Engineer: The target is a SWIM zinc finger family protein from Streptosporangiales.

Target sequence: MPDITGAVAAKRSKAARYASEQDRFRLHSIRATMQSEHDERHIGFEDGSWSCTCTFFADHKTCSHVMALALILKEQAGLQLRDELE

Starting binder: PEEIDLEINFEIIVDDEEDAADIALEYARRLLGRDDVTVVSVDVLDLRLRDDDDGRKIADATVRAKIILRS

A model of the two together, with the target as the first chain:
């Protein structure tokens, strides 16, 4: 007979199958707060636009923080990023 | 290592409304599924259901994740 562990595993398998169907999902926004010894940085993605509170982003409209998050999101989810650099 | 708090907002086309929370959590975990990322917690903060113009069921989800990004 199936045990409780088996029933939980079956439910997680169903959710995993749905989560792999990329056409079901549309990302709207991400907000990230990064803690460091010196300060707190806020990174955002909303309406296809990236933001970051660091000085480099203010000058160049991209930064290492944004690039790292964009790579993580693109690689793992196949998300469409409207303002990603060409 | 850096501690990162994430708030992720997305929508999901679901077949059954009862599955929406589990699917939202699994989607968030897949977004964060890298070897250099440790997931401390993932929680559904908000889940709202609606019908779209085509009659499909849509779940608007807000998920909060706490992660540690290893260098």
């Amino acid at each position: 007979m199936p045990d409780i562990t088996g029933a939980v595993a079956a439910k997680r398998s169903k959710a995993a199958r749905y989560a792999s169907e990329q056409d079901r999902f549309r990302l709207h926004s991400i907000r990230a707060t990064m803690q460091s010894e010196h300060d707190e940085r806020h990174i955002g993605f909303e309406d296809g636009s990236w933001s970051c509170t660091c000085t480099f982003f203010a000058d160049h409209k991209t930064c290492s923080h944004v690039m790292a998050l964009a790579l993580i999101l693109k690689e793992q989810a196949g998300l469409q990023l409207r303002d990603e650099l060409e | 290592p850096e501690e990162i708090d994430l708030e992720i907002n997305f929508e999901i086309i679901v077949d059954d409304e009862e599955d929406a929370a589990d699917i939202a959590l699994e989607y968030a975990r897949r977004l964060l599924g890298r070897d250099d990322v440790t997931v401390v917690s993932v929680d559904v903060l908000d889940l709202r259901l609606r019908d779209d113009d085509d009659g499909r069921k849509i779940a608007d989800a807000t998920v909060r994740a706490k992660i540690i990004l290893r260098s």

Analyst: All structures and binding effects here are a model's predictions, presumably reasonable guesses but not measurements.

Engineer: Would the binder with Arg30→Gln be expected to bind less well than the starting design?

Analyst: No, about as well. In the binder's helix, arginine lies against target Ala19 and Ser20, while the shorter glutamine keeps only Ala19. Ties are not carried forward, so the starting design remains the parent sequence.

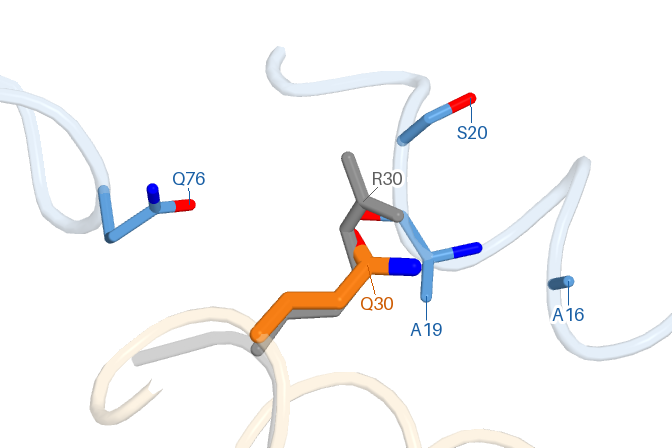
Arg30→Gln near target Ala16, Ala19 and Ser20, with the old side chain gray, the new one orange and target residues blue. Dashes in these pictures mark polar contacts in a single prediction; the discussion ignores those that don't recur across predictions.

Engineer: Is complex formation predicted to be favoured or disfavoured by Asp16→Ala?

Analyst: Neither. This binder loop residue loses its salt bridge to target Lys14, so that charge pair seems dispensable.

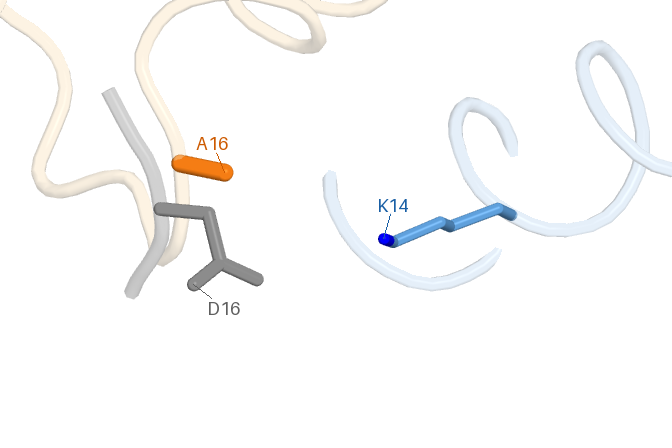
Asp16→Ala beside target Lys14.

Engineer: In the model, does Glu7→Asp tighten or loosen the complex?

Analyst: Neither. This position in the binder's first strand hydrogen-bonds to target Arg31 backbone to backbone, which a shorter side chain still allows.

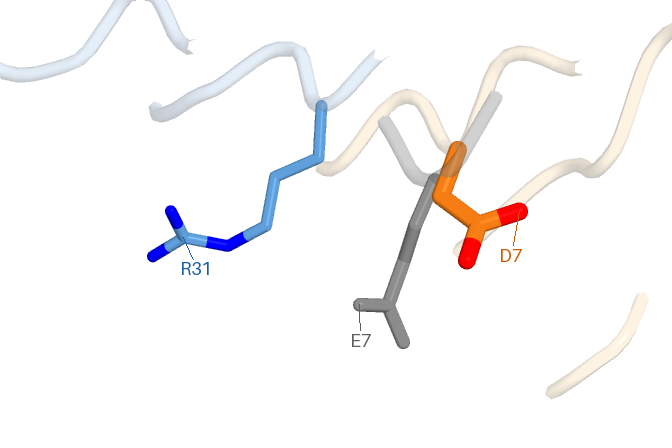
Glu7→Asp beside target Arg31.

Engineer: Would Ile8→Tyr + Ile23→Tyr weaken predicted binding?

Analyst: No, it stays similar. The binder's strand gains a firmer contact with target Ile30 through Tyr8, but in its helix Tyr23 keeps target Tyr18 and loses Ala15 and Phe25. Salt bridges to target Lys11 and Lys14 also go, so gains and losses may cancel.

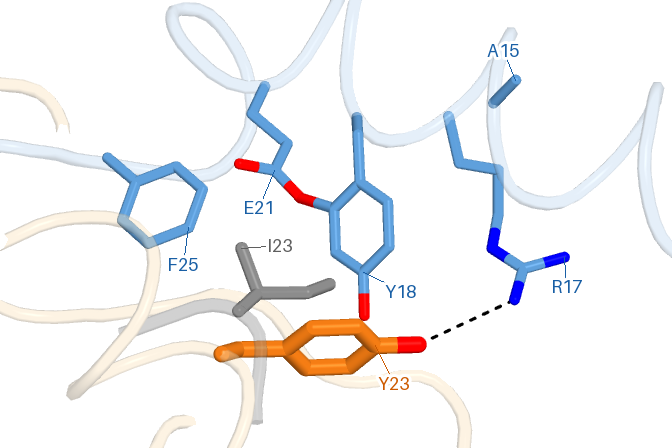
Ile23→Tyr near target Ala15, Tyr18 and Phe25.

Engineer: Does the model favour or disfavour the complex with Ile13→Gln + Asp15→Arg?

Analyst: Neither. Binder Gln13 preserves the strand's bonds to target Arg24. In the loop, binder Arg15 gives up target Tyr18 and replaces a salt bridge to Arg24 with a like charge nearby. Binder Glu18 now pairs with that arginine, perhaps compensating.

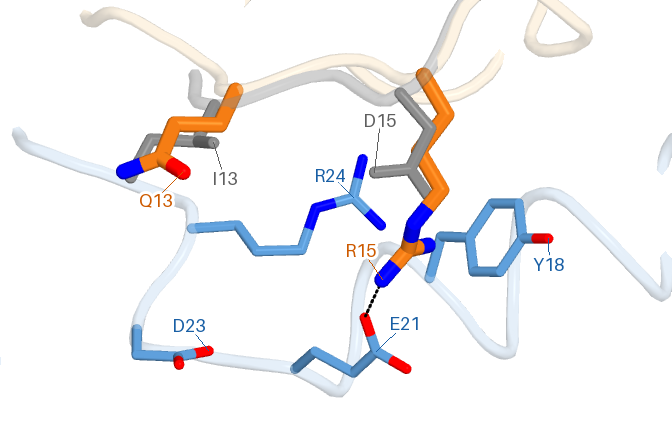
Ile13→Gln + Asp15→Arg near target Tyr18 and Arg24.

Engineer: Does Glu3→Arg + Phe10→Trp tighten or loosen the modelled complex?

Analyst: It tightens it, and this becomes the parent sequence. Both edits are in the binder's first strand. Arg3 keeps the backbone bond to target Gln35, and Trp10 rests on target Leu27, whereas phenylalanine also reached Phe25. Elsewhere, binder Ile4 meets target Leu69 and binder Glu11 forms a salt bridge with target Arg26, though other contacts disappear. The larger ring may seat the strand differently, but neither edit can be credited alone.

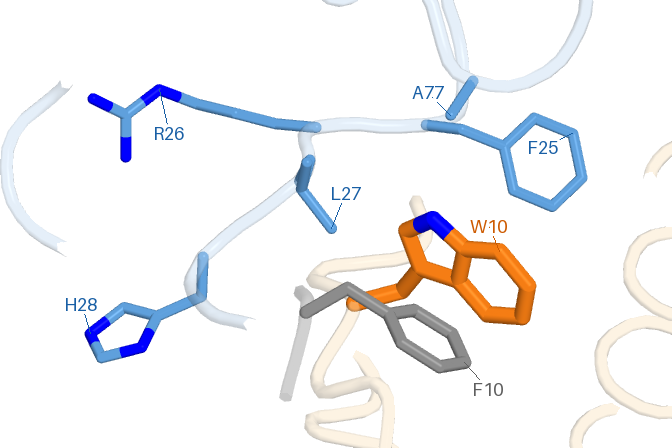
Phe10→Trp near target Phe25 and Leu27.

Engineer: Would the Tyr27→Gln variant be expected to bind less well than this parent sequence?

Analyst: No, about as well. From the binder's helix, tyrosine touches target Ala19, Phe25 and Gln76. Glutamine keeps Phe25 and hydrogen-bonds to target Gln22, so the ring appears replaceable.

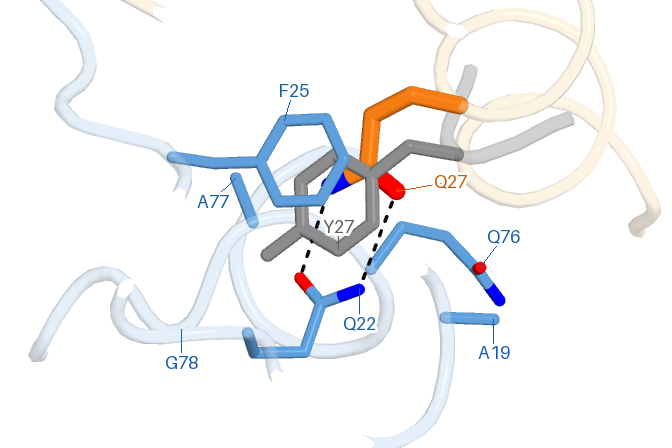
Tyr27→Gln near target Ala19, Gln22, Phe25 and Gln76.

Engineer: Is the predicted complex favoured or disfavoured by Glu2→Asp?

Analyst: Neither. Both acidic side chains lie against target Met34 at the start of the binder's strand, so shortening changes little.

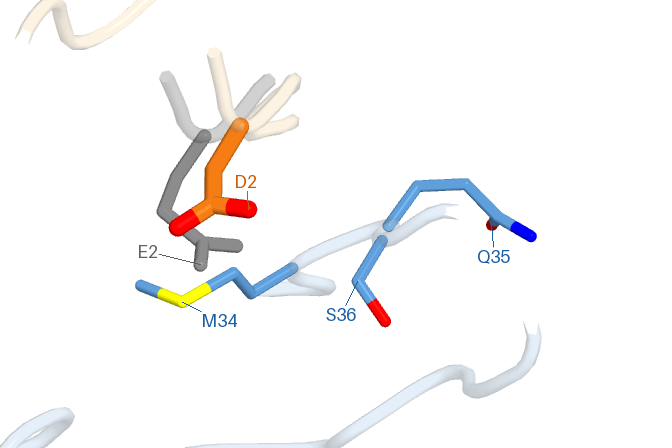
Glu2→Asp near target Met34, Gln35 and Ser36.

Engineer: In the model, does Arg3→Ile + Arg34→Gly tighten or loosen the complex?

Analyst: Neither. Binder Ile3 retains the backbone bond to target Gln35. Glycine in the binder's loop loses a hydrogen bond to target Leu71's backbone and contact with Ile72. Neither arginine seems essential.

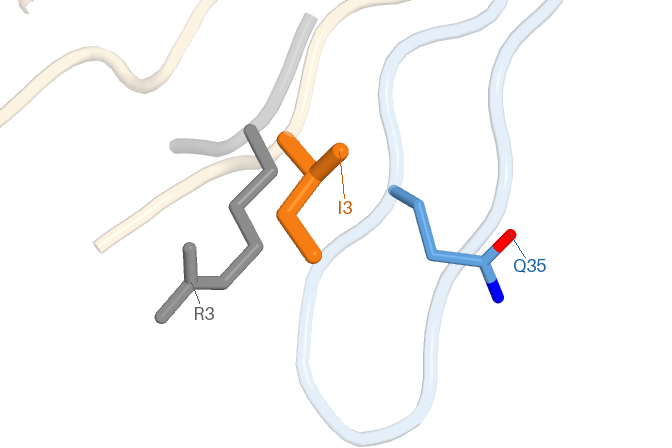
Arg3→Ile beside target Gln35.

Engineer: Would Asp5→Ser reduce predicted binding?

Analyst: No, it is about level. Like aspartate, serine pairs with target Thr33 through the strand's backbone, which needs no charge.

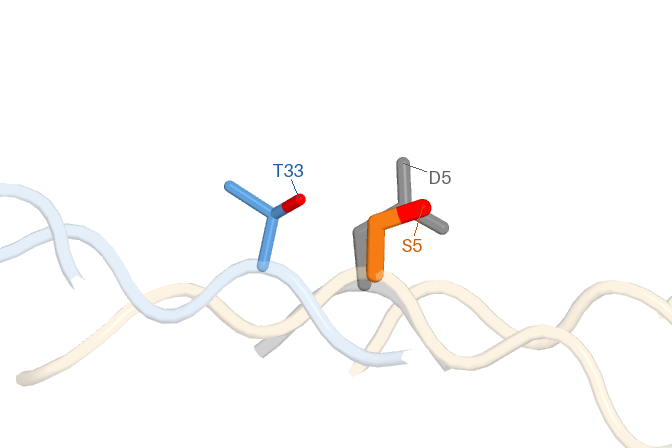
Asp5→Ser beside target Thr33.

Engineer: Does Glu2→Lys + Glu11→Asp favour or disfavour the computed complex?

Analyst: Neither. Binder Lys2 only grazes target Met34 and Gln35. Further along the strand, Asp11 keeps its backbone bond to target Arg26 but trades the salt bridge for a hydrogen bond to target His28, possibly an even exchange.

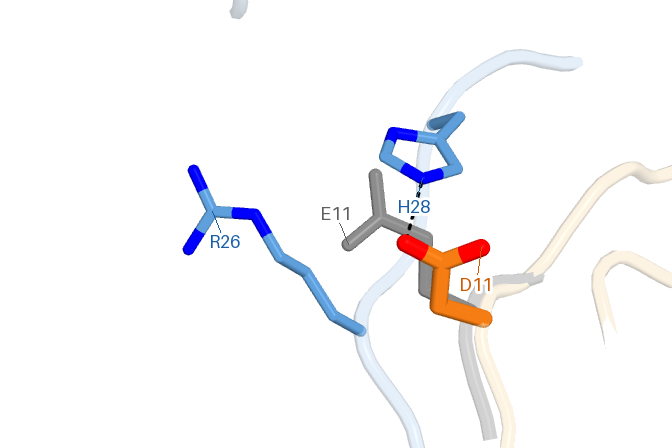
Glu11→Asp near target Arg26 and His28.

Engineer: Is the modelled complex tighter or looser with Arg30→Tyr?

Analyst: It is essentially unchanged. In this parent sequence, the arginine bonds to target Ala16's backbone and touches Ala19 and Ser20. Tyrosine merely brushes Ala19, suggesting the arginine adds little overall.

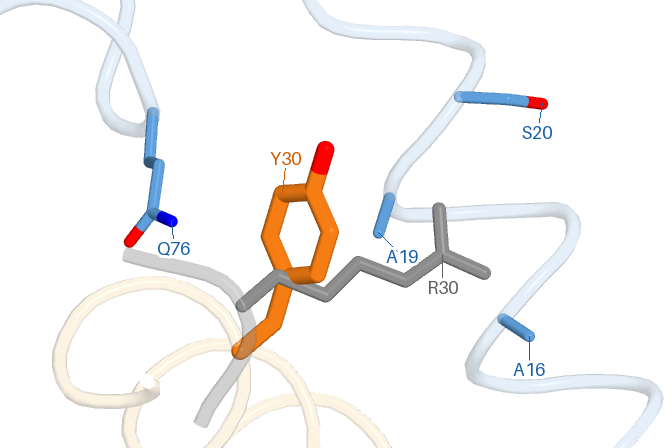
Arg30→Tyr near target Ala16, Ala19 and Ser20.

Engineer: Would Ile8→Phe + Glu26→Asp be expected to bind less well?

Analyst: No, about as well. Binder Phe8 reaches the greasy target Ile30 and Leu73, improving on isoleucine's glancing contacts. In the binder's helix, Asp26 keeps target Ala15 but loses Ala19. As in the pair containing Tyr8, the added ring brings no net predicted gain.

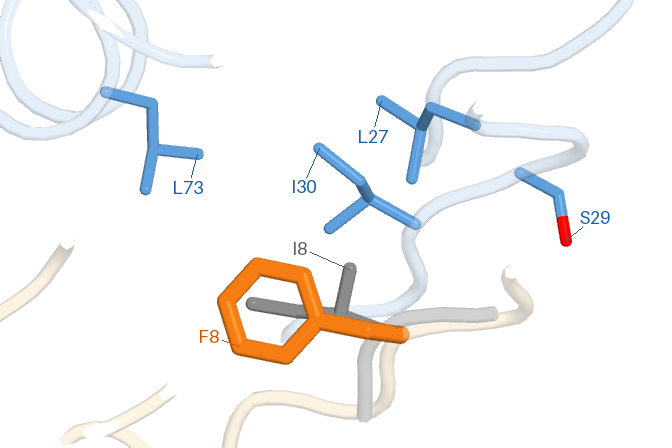
Ile8→Phe near target Leu27, Ile30 and Leu73.

Engineer: Does the prediction favour or disfavour complex formation with Glu2→Gln?

Analyst: Neither. Glutamine only skims target Met34, where glutamate sat more closely. With aspartate and lysine also tolerated, charge seems unimportant here.

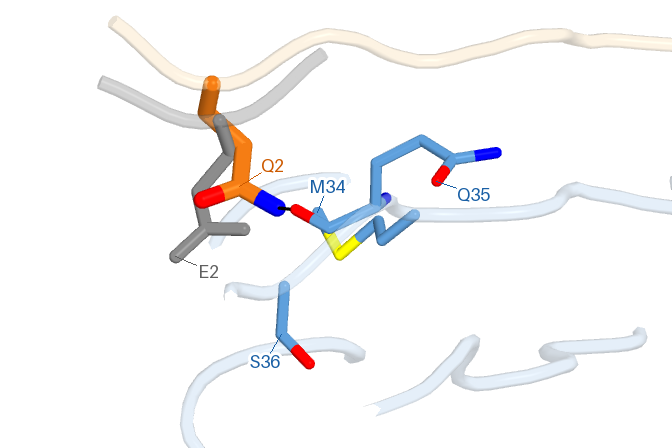
Glu2→Gln near target Met34, Gln35 and Ser36.

Engineer: Does Glu26→Lys + Tyr27→His tighten or loosen the modelled complex?

Analyst: Neither. Binder Lys26 keeps target Ala15 and swaps Ala19 for Ala16. Binder His27 loses target Gln76 but keeps Ala19 and Phe25, adding a hydrogen bond to Ala19's backbone. These alanines carry no charge, which may explain why a charge reversal is tolerated.

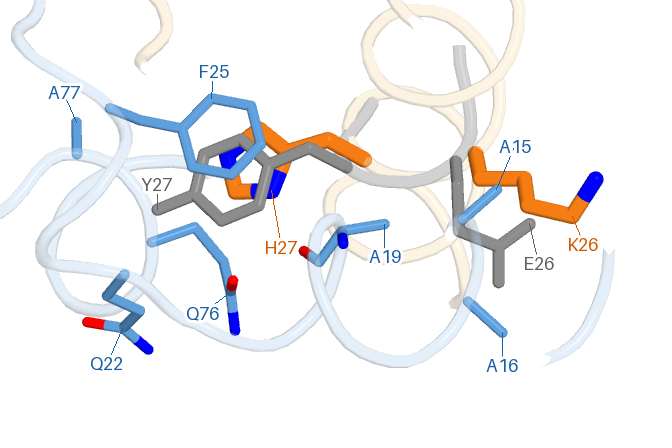
Glu26→Lys + Tyr27→His near target Ala15, Ala16, Ala19 and Phe25.

Engineer: Would the Glu2→Trp + Ile4→Phe variant be expected to bind less well?

Analyst: No, it is predicted to bind better and becomes the parent sequence. Where glutamate met only target Met34, binder Trp2 also covers Ser36 and the helical Ser64, His65 and Ala68. Binder Phe4 keeps target Met34 and Leu69 and adds Ile43, while binder Leu6 also settles against Leu69. The rings probably bury more surface between the target's strands and helix, though their separate shares are unknown.

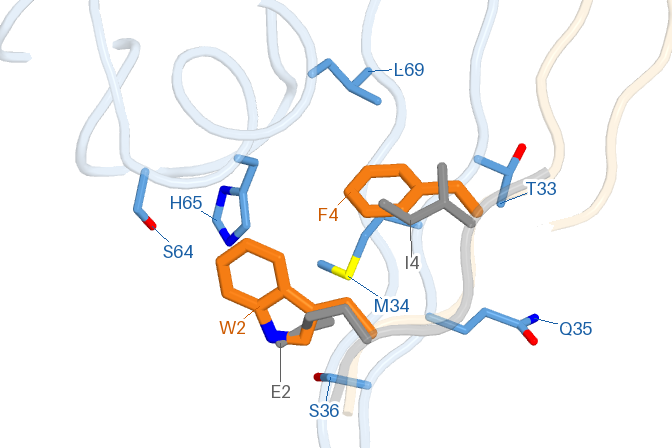
Glu2→Trp + Ile4→Phe near target Met34, Ser36, Ser64, His65 and Leu69.

Engineer: On this parent sequence, is the predicted complex favoured or disfavoured by Arg30→Gln?

Analyst: Favoured, and the edit is kept. Like arginine, glutamine bonds to target Ala16's backbone and touches Ala19. Binder Leu31 gains target Lys74, while binder Trp2 loses target Ala68 and binder Tyr27 loses target Gln76. These contacts do not explain the gain. The same edit was neutral in the first step, so its value may depend on the surrounding sequence.

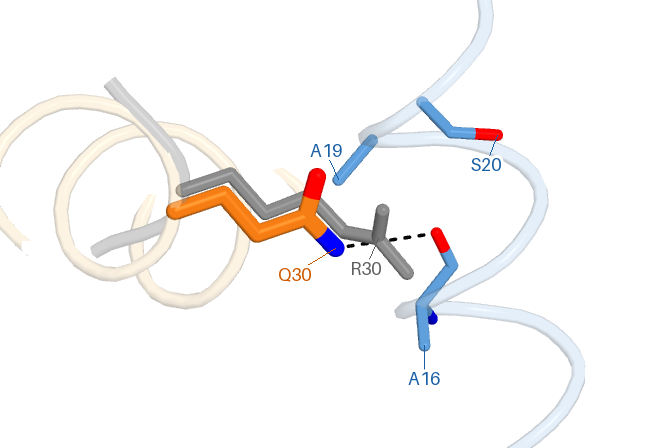
Arg30→Gln near target Ala16, Ala19 and Ser20.

Engineer: Which design is best overall?

Analyst: The one carrying Glu2→Trp + Glu3→Arg + Ile4→Phe + Phe10→Trp + Arg30→Gln. It is predicted to bind far better than the start, with a confidently modelled interface.

Final binder: PWRFDLEINWEIIVDDEEDAADIALEYARQLLGRDDVTVVSVDVLDLRLRDDDDGRKIADATVRAKIILRS

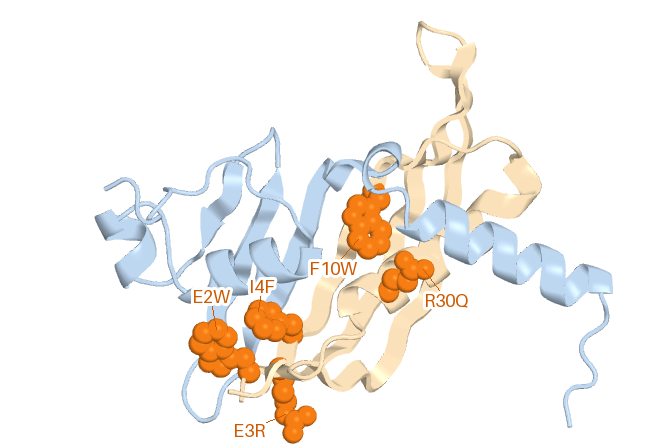
The final complex, with the target pale blue, the binder pale orange and side chains that differ from the start as orange spheres.

Engineer: What does this target want from a binder?

Analyst: The predictions favour a strand whose odd positions from 3 to 13 pair with the target's backbone between Gln35 and Arg24. Those that were varied accept different side chains. The alternating positions supply hydrophobic bulk: Trp2 and Phe4 around target Met34, Leu6 and Ile8 on target Ile30, Trp10 on target Leu27 and Ile12 on target Phe25. Large aromatics at 2, 4 and 10 feature in the improved designs, although each arrived with another edit.

The binder's helix covers target Ala15, Tyr18, Ala19 and Phe25 using hydrophobic Ile23 and the more tolerant positions 26 and 27. At 30, neutral glutamine is preferred to arginine in the final setting.

No step is predicted to be clearly harmful, so the cautions are modest. Avoid relying on polar swaps at position 2, on individual salt bridges around the loop, or on extra bulk everywhere: the pairs with rings at 8 and 23 only tie. The predictions favour keeping the strand pairing and filling the surface around target Met34 and Leu69.